# A helical minibinder against a Bacillus helicase domain

A tyrosine sits at the center of this site, on a helix lined with both hydrophobic and polar side chains. It belongs to our target, a DnaB-like helicase N-terminal domain-containing protein from Bacillus, and a 68-residue minibinder lays two helices against the surrounding surface.

Target sequence: MLQDKKAIIQVLGSILKEPSLLSDSNKYQITANDFPERFHSILFFAMYNLFHQGTEVINEIEIDGYLRDFDIQYKIFNENSGHEYVEQIQKLAVVENFDYYYTRLKKFSLLREMVGLGFNIDEIYDESIIDPKEQEVMKEKFDKTSIEDILSFYEMKIVDIKEKFSTNPKSIGIQGGMG

Starting binder: QEEEKGLEFLEELAEYLEEMLEELERMEENDDDDEGGERTRKQRMKLAMFAAFLRDFLERRRRRRRRQ

Backbone model:
């Protein structure tokens, strides 16, 4: 599954330490789709709604209390040791690193969207690489690649296609549209 | 009653902690003169205590599962 587990841990843990990270929607745009595992998306959903209901301190107690009314979600929370997990990621989080991990979270979300649309992502992030040296080179390159660089890569493919097919459609049977 | 499945995410967290400890150890080795090195060593020691706690917790939960 295309995800950066360290980014997920740090993003969720940072929100627990500083719930106000959720208040600046223009700066950070985090959604449930940024979390491929259902356990993580349930935690985010609880944190998001608790914050927007006015809860200032969000910890495992508040999340438990919120999820109790959602039978399926509460079962998943408890089956995955949610209390201990939430406590631990909160302690582990370094909020000063949030921008870095937020960007990584969104980069993997973008890759998942591109795969869902049928694009090949190997030129950006190649999961088939097994050799540790090659993995390190690929990961360093990926770390230096911005979200805008990824979008521009795919935009250039579309520009190339547009030039092959002309922006002025050739109307061999143009009578259909002119009546 | 379903079989309990629920240690995968804590195990992932433990793996992440081990990787962070390795990275901090490398940073410590690269800081020859020691204000950076001492700060990194303190952080590594805090994380090592945390990793030890989590590993012990996981081992106790695995023993309880076997008894069921």
């Amino acid at each position: 599954m295309l995800q950066d587990k360290k980014a997920i841990i740090q993003v969720l843990g940072s929100i627990l330490k500083e719930p106000s990270l959720l208040s600046d929607s223009n700066k950070y745009q985090i959604t449930a789709n940024d979390f491929p595992e259902r356990f993580h998306s349930i935690l985010f959903f609880a944190m998001y709604n608790l914050f927007h209901q006015g809860t200032e301190v969000i910890n495992e107690i508040e999340i438990d209390g919120y999820l109790r009314d959602f039978d399926i979600q509460y079962k998943i929370f408890n089956e995955n040791s949610g209390h201990e997990y939430v406590e631990q990621i909160q302690k582990l989080a370094v909020v000063e690193n949030f921008d870095y991990y937020y960007t990584r979270l969104k980069k993997f979300s973008l890759l998942r969207e591109m795969v869902g649309l049928g694009f090949n992502i190997d030129e950006i992030y190649d999961e088939s690489i097994i050799d540790p040296k090659e993995q390190e080179v690929m990961k360093e390159k990926f770390d230096k690649t911005s979200i805008e660089d990824i979008l521009s890569f795919y935009e250039m493919k579309i520009v190339d296609i547009k030039e092959k097919f002309s922006t002025n459609p050739k109307s061999i049977g143009i009578q259909g549209g002119m009546g | 009653q379903e079989e309990e499945k629920g240690l995968e995410f804590l195990e992932e967290l433990a793996e992440y902690l081990e990787e962070m400890l390795e990275e901090l150890e490398r940073m410590e080795e690269n800081d020859d003169d020691d204000e950076g090195g001492e700060r990194t060593r303190k952080q590594r020691m805090k994380l090592a205590m945390f990793a030890a706690f989590l590993r012990d917790f996981l081992e106790r939960r695995r023993r309880r599962r076997r008894r069921q």

Every structure and effect described here comes from computation, and none from experiment. Each variant is made from, and compared with, the best design so far, called the working design.

## Around the target's Tyr85 and Val94

The binder's Phe9 nestles among the target's Glu37, Phe39, His40, Asn80 and Tyr85. Can isoleucine in place of Phe9 do the same job? The result is a predicted loss, and the binder has no reliable placement. Isoleucine is hydrophobic too, but this aromatic pocket probably needs a broad, flat ring.

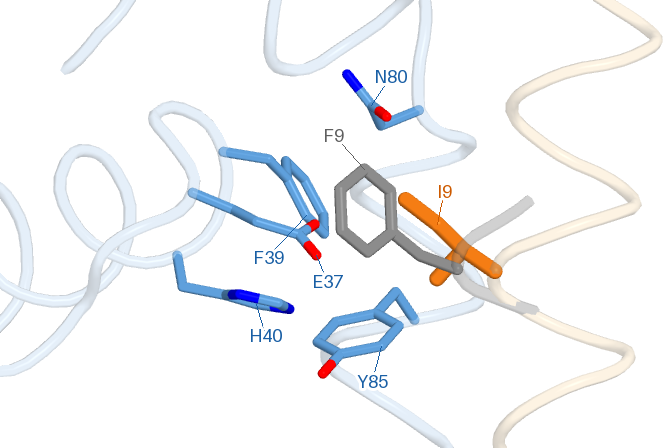
Isoleucine in place of Phe9 near the target's Glu37, Phe39, His40, Asn80 and Tyr85, with the old side chain gray, the new one orange and target residues blue. In every panel, a dashed line is a polar contact in that particular model; the description keeps to bonds found in a majority of the models.

On the binder's second helix, Gln43 has no lasting contact with the target. What comes of arginine in place of Gln43? This mutation is predicted to be helpful and enters the working design. Arginine only grazes the target's Val94, so its longer reach may matter, though so light a touch explains little.

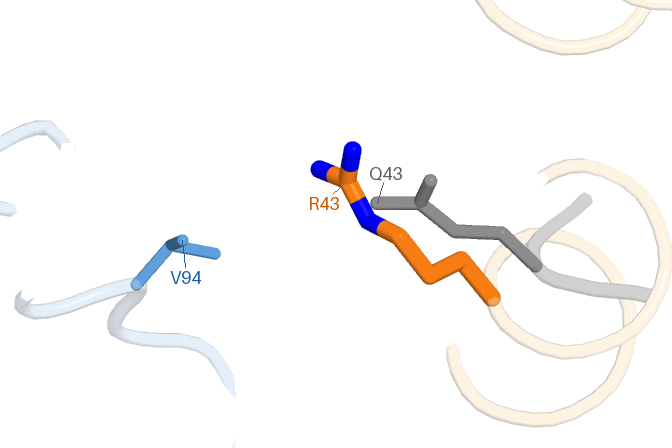
Arginine in place of Gln43, with the target's Val94.

The binder's Leu10 rests against the target's Ser81, Glu84 and Tyr85. How does phenylalanine in place of Leu10 fare? It is predicted to be harmful, leaving the binder's position uncertain. A rigid ring may be too bulky for a space that suits leucine.

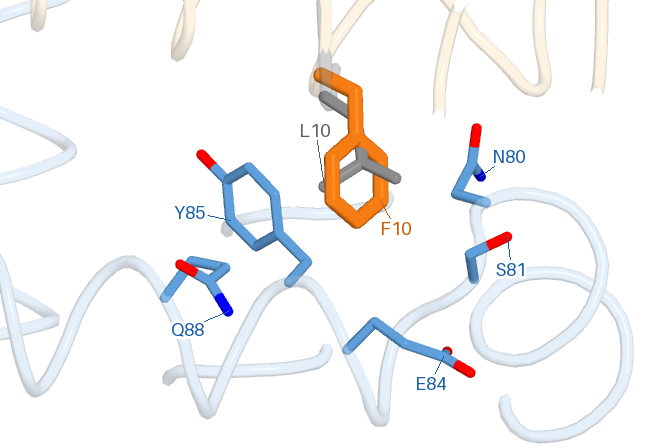
Phenylalanine in place of Leu10, with the target's Asn80, Ser81, Glu84, Tyr85 and Gln88.

## The charged edges and the target's Leu92

The binder's Glu12 forms a salt bridge with the target's Lys5, while its Arg61 brushes Ser81. What if we put aspartate in place of Glu12 and isoleucine in place of Arg61? Together they bring a predicted gain, and both are kept. The shorter aspartate retains the bridge, Ile61 makes no regular contact, and the binder's Arg60 now pairs with the target's Glu84, although some packing on Lys91 and Leu92 goes. The new charge pair may help, but we cannot credit either mutation alone.

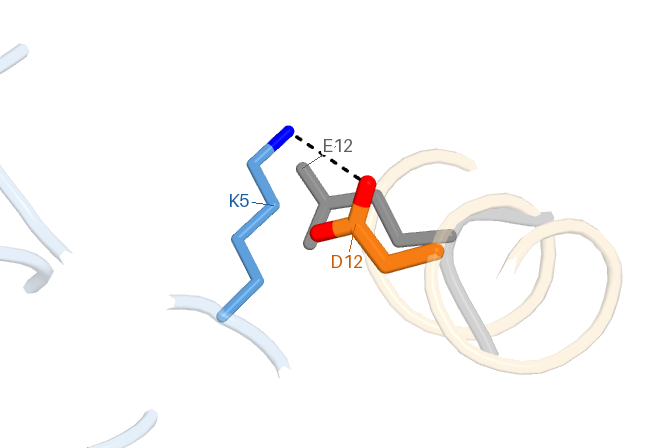
Aspartate in place of Glu12, with the target's Lys5.

The binder's Leu17 just reaches the target's Leu92. What does alanine in place of Leu17 do? The predicted gain earns it a place in the working design. Alanine itself stays clear of the target, but the binder's Leu13 and Phe50 now meet Leu92, while its Tyr16 leaves that residue and hydrogen-bonds to the target's Tyr101. Trimming the side chain plausibly lets its neighbors settle.

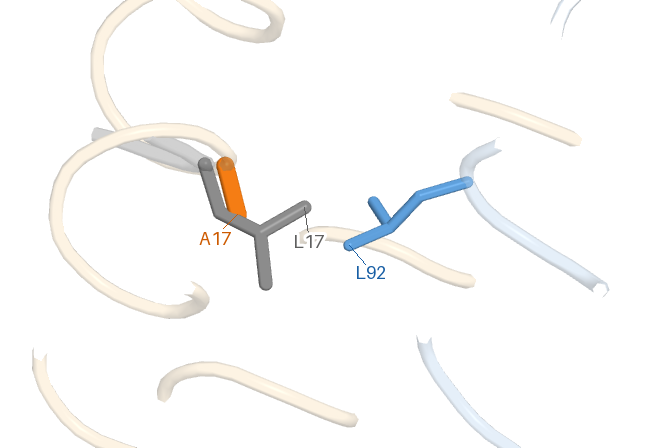
Alanine in place of Leu17, with the target's Leu92.

The binder's Arg64 hydrogen-bonds to the target's Ser81 and makes a salt bridge with Glu84. How about glutamate in place of Arg64? Here we get a predicted loss. Both interactions vanish, as do hydrogen bonds from the binder's Gly6 to Ser81 and from its Tyr16 to Tyr101. A negative charge is probably unwelcome near Glu84.

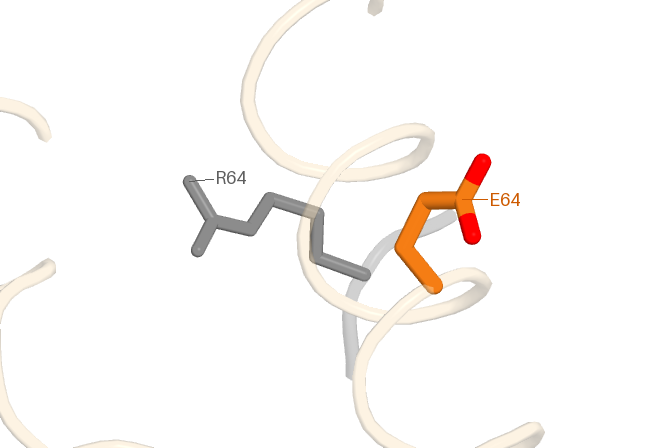
Glutamate in place of Arg64, with the old binder laid onto the new pose and no target residue near enough to draw.

The binder's Phe50 leans on the target's Leu92. What happens with valine in place of Phe50? Valine is predicted to be helpful, and we carry it forward. It touches the target's Gln88, Lys91 and Leu92, while the binder's Phe53 and Phe57 gain contact with Glu84 and its Leu54 with Gln88. A few contacts elsewhere are lost, but the smaller side chain seems to let the second helix lie more snugly.

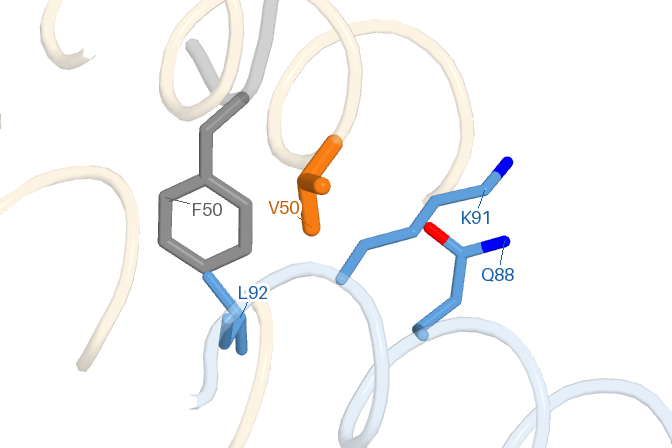
Valine in place of Phe50, with the target's Gln88, Lys91 and Leu92 and the old binder laid onto the new pose.

## The binder's first helix and N-terminus

Return to the binder's Phe9, still surrounded by the target's Glu37, Phe39, His40, Asn80 and Tyr85. Would asparagine in place of Phe9 suit the polar members of that group? The answer is a large predicted loss. Asparagine does hydrogen-bond to His40 and Asn80, and it still touches Phe39 and Tyr85. Those bonds apparently cannot repay the loss of a buried ring.

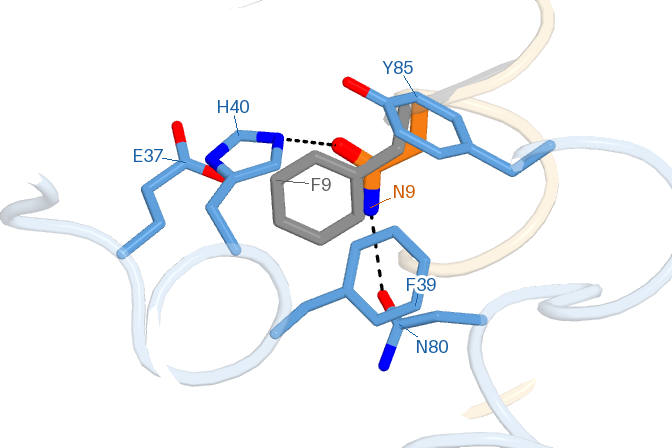
Asparagine in place of Phe9, with the target's Glu37, Phe39, His40, Asn80 and Tyr85.

The binder's Tyr16 lies against the target's Lys6, Ile9 and Gln10, hydrogen-bonding to the last, and its Glu19 forms a salt bridge with Lys6. What follows from tryptophan in place of Tyr16 with valine in place of Glu19? The pair is predicted to be very harmful. Tryptophan keeps the packing and adds the target's Leu92, but the hydrogen bond disappears, and valine offers Lys6 nothing. Either missing polar interaction could be responsible.

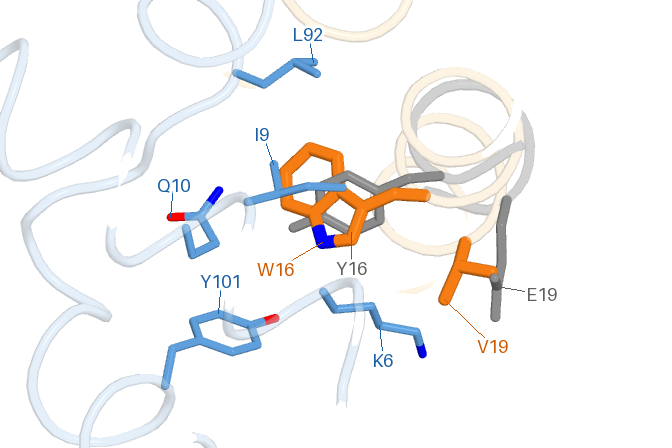
Tryptophan in place of Tyr16 and valine in place of Glu19, with the target's Lys6, Ile9, Gln10, Leu92 and Tyr101.

The binder's Glu8 has no settled partner, and Tyr16 still holds its bond to the target's Gln10. Where does isoleucine in place of Glu8, together with phenylalanine in place of Tyr16, take us? It leads to a large predicted loss. Ile8 finds no partner either. Phenylalanine packs much as tyrosine does but cannot make the hydrogen bond, and the binder's Val50 slips off the target's Lys91 and Leu92. The missing hydroxyl is a reasonable suspect, though the second mutation clouds the comparison.

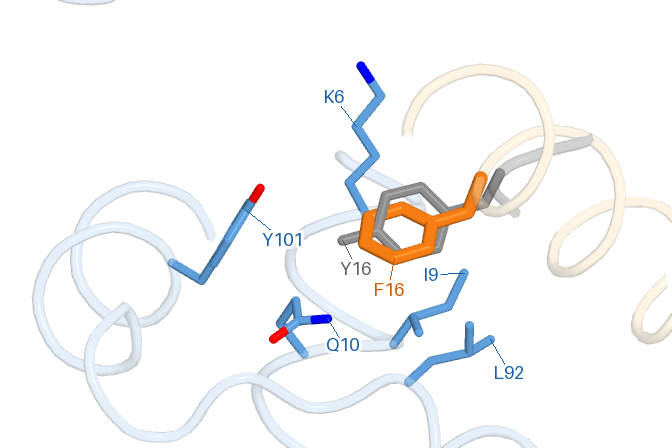
Phenylalanine in place of Tyr16, with the target's Lys6, Ile9, Gln10, Leu92 and Tyr101.

In the binder's N-terminal loop, Glu2 makes no consistent contact. Does asparagine in place of Glu2 matter? It gives a predicted gain and joins the working design. Asparagine makes no contact either, so the contacts offer no direct explanation. Relief of repulsion is possible, since Glu2 lies near the target's Glu79 in the starting design.

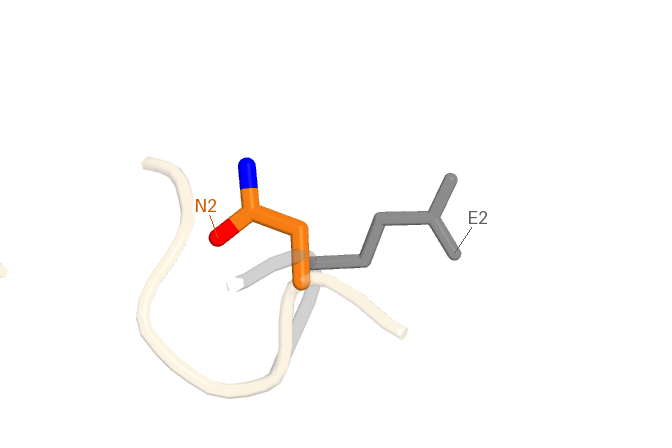
Asparagine in place of Glu2, with no target residue near enough to draw.

With Asn2 installed, the binder's Phe9 keeps the same neighbors around the target's Phe39 and Tyr85. How does asparagine in place of Phe9 behave in this background? Again the predicted loss is large. Asparagine bonds to the backbone of the target's Asn80, the binder shifts, and its Asp12 and Val50 lose some packing. This strengthens the inference that the ring anchors the interface.

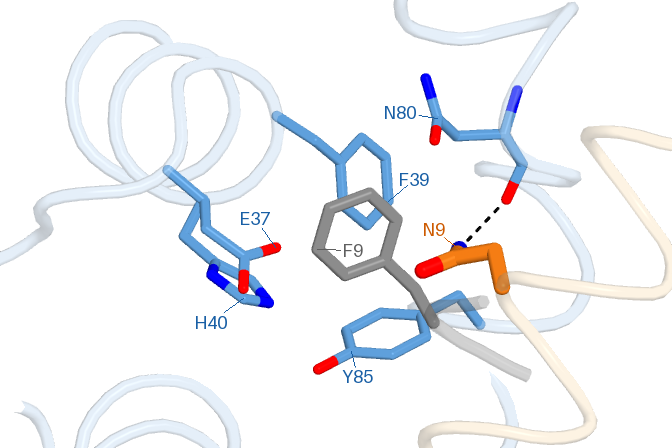
Asparagine in place of Phe9 in the Asn2 background, with the target's Glu37, Phe39, His40, Asn80 and Tyr85.

## From the target's Lys6 across to Asn80

The binder's Met20 now lies along the target's Lys6. What should we expect from leucine in place of Met20? This modest-looking mutation is predicted to be very harmful. Leucine leaves Lys6 and only skims Leu92, the binder moves, and its Val50 loses the target's Gln88 and Lys91. Methionine's flexible, unbranched chain probably fits where a branched one cannot.

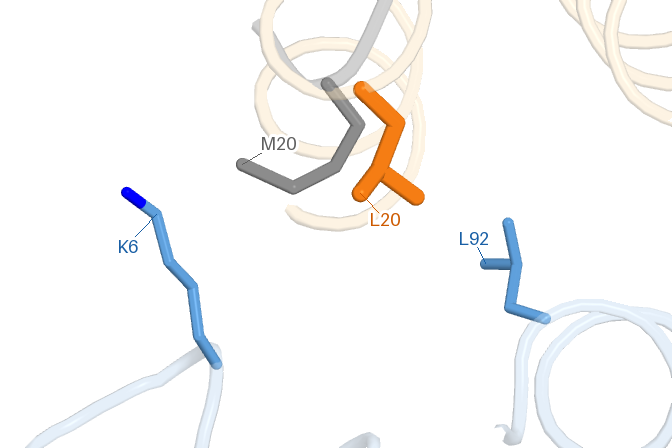
Leucine in place of Met20, with the target's Lys6 and Leu92.

The binder's Tyr16 currently touches the target's Lys6, Ile9 and Leu92 and hydrogen-bonds to Gln10. With a lysine so close, what about glutamate in place of Tyr16? A large predicted loss follows. Glutamate does form a salt bridge with Lys6, but it gives up Leu92 and the bond to Gln10. Every replacement tried here loses that bond, which suggests the position needs a ring and hydroxyl together.

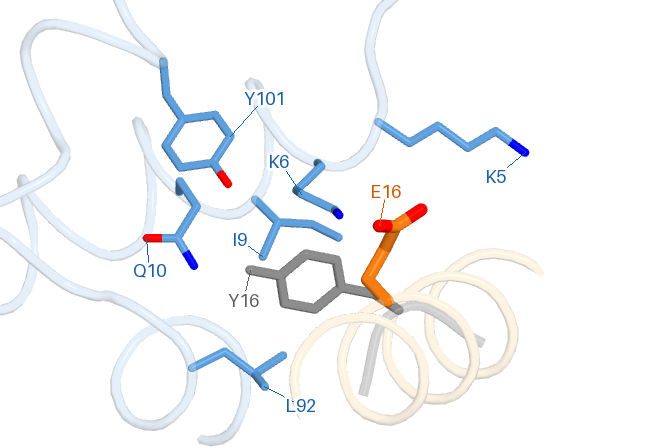
Glutamate in place of Tyr16, with the target's Lys5, Lys6, Ile9, Gln10, Leu92 and Tyr101.

The binder's Gly37, on the second helix, has no stable contact with the target. Does alanine in place of Gly37 change anything? It is predicted to be harmless but no better, so the working design keeps glycine. Alanine generally favors helices, but it makes no contact here and seems to add little.

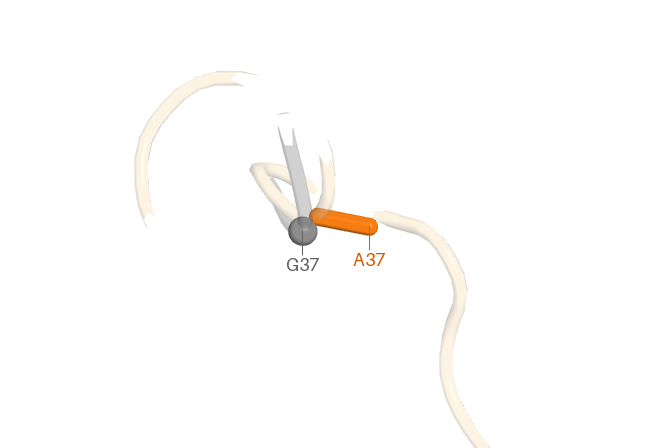
Alanine in place of Gly37, with no target residue near enough to draw.

The binder's Leu54 presses against the target's Gln88. What is the effect of serine in place of Leu54? The variant shows a large predicted loss. Serine scarcely reaches the target's Leu92, and the binder's Val50 and Phe53 lose contacts too, despite a new salt bridge from its Lys46 to the target's Glu96. A small polar side chain likely leaves a gap in the helix's hydrophobic face.

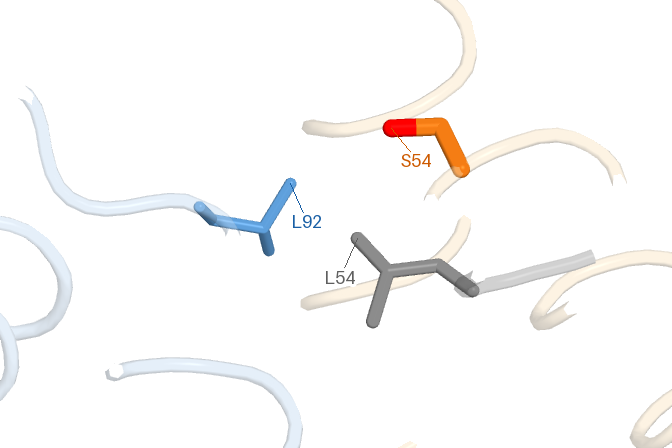
Serine in place of Leu54, with the target's Leu92 and the old binder laid onto the new pose.

The binder's Gly6 sits in a loop, lightly touching the target's Glu79 and Asn80. How does leucine in place of Gly6 turn out? It is predicted to be very harmful, and no dependable arrangement of the complex emerges. There may be no room for a side chain, or the loop may need glycine's flexibility.

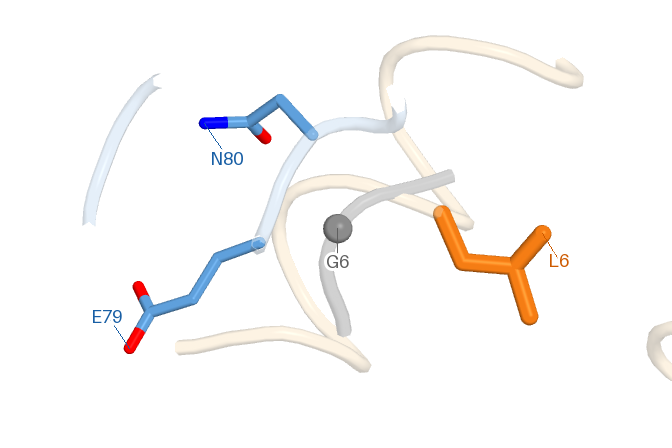
Leucine in place of Gly6, with the target's Glu79 and Asn80 and the variant laid onto the earlier design's pose.

## What the target wants

The best design overall carries Asn2, Asp12, Ala17, Arg43, Val50 and Ile61. It shows a large predicted gain over the start, and its interface is modeled with confidence.

Final binder: QNEEKGLEFLEDLAEYAEEMLEELERMEENDDDDEGGERTRKRRMKLAMVAAFLRDFLERIRRRRRRQ

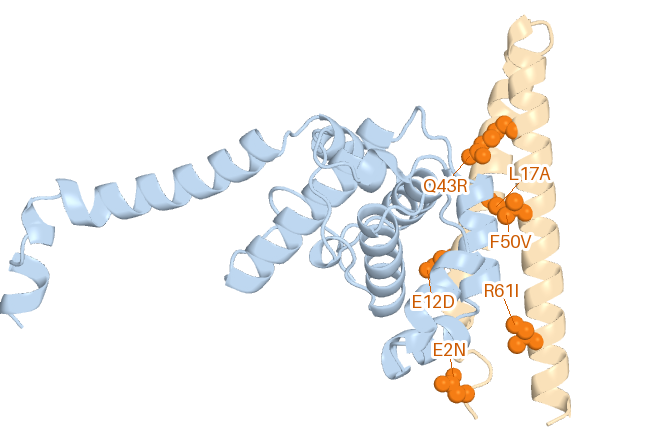
The final complex, with the target pale blue, the binder pale orange and side chains that differ from the start shown as orange spheres.

On the binder's first helix, the predictions favor phenylalanine at position 9, in the pocket by the target's Phe39, His40 and Tyr85, with Leu10 and Leu13 also covering Tyr85. They favor tyrosine at 16, bonded to the target's Gln10, and methionine at 20. Acidic residues at 12 and 19 complement the target's Lys5 and Lys6, although neither is tested alone.

On the second helix, they favor a compact valine at 50 and leucine at 54, which with Phe53 and Phe57 cover the target's surface from Glu84 to Leu92. Arginine suits position 43, where it ends up hydrogen-bonded to the backbone of the target's Leu92. Beside the main contacts, a small residue at 17 and a neutral one at 2 are preferred.

The predictions argue against giving up the ring at 9 or the tyrosine at 16, even for a new hydrogen bond or salt bridge. They also disfavor added bulk at 6 or 10, leucine at 20, serine at 54 and an acid at 64, near the target's Glu84.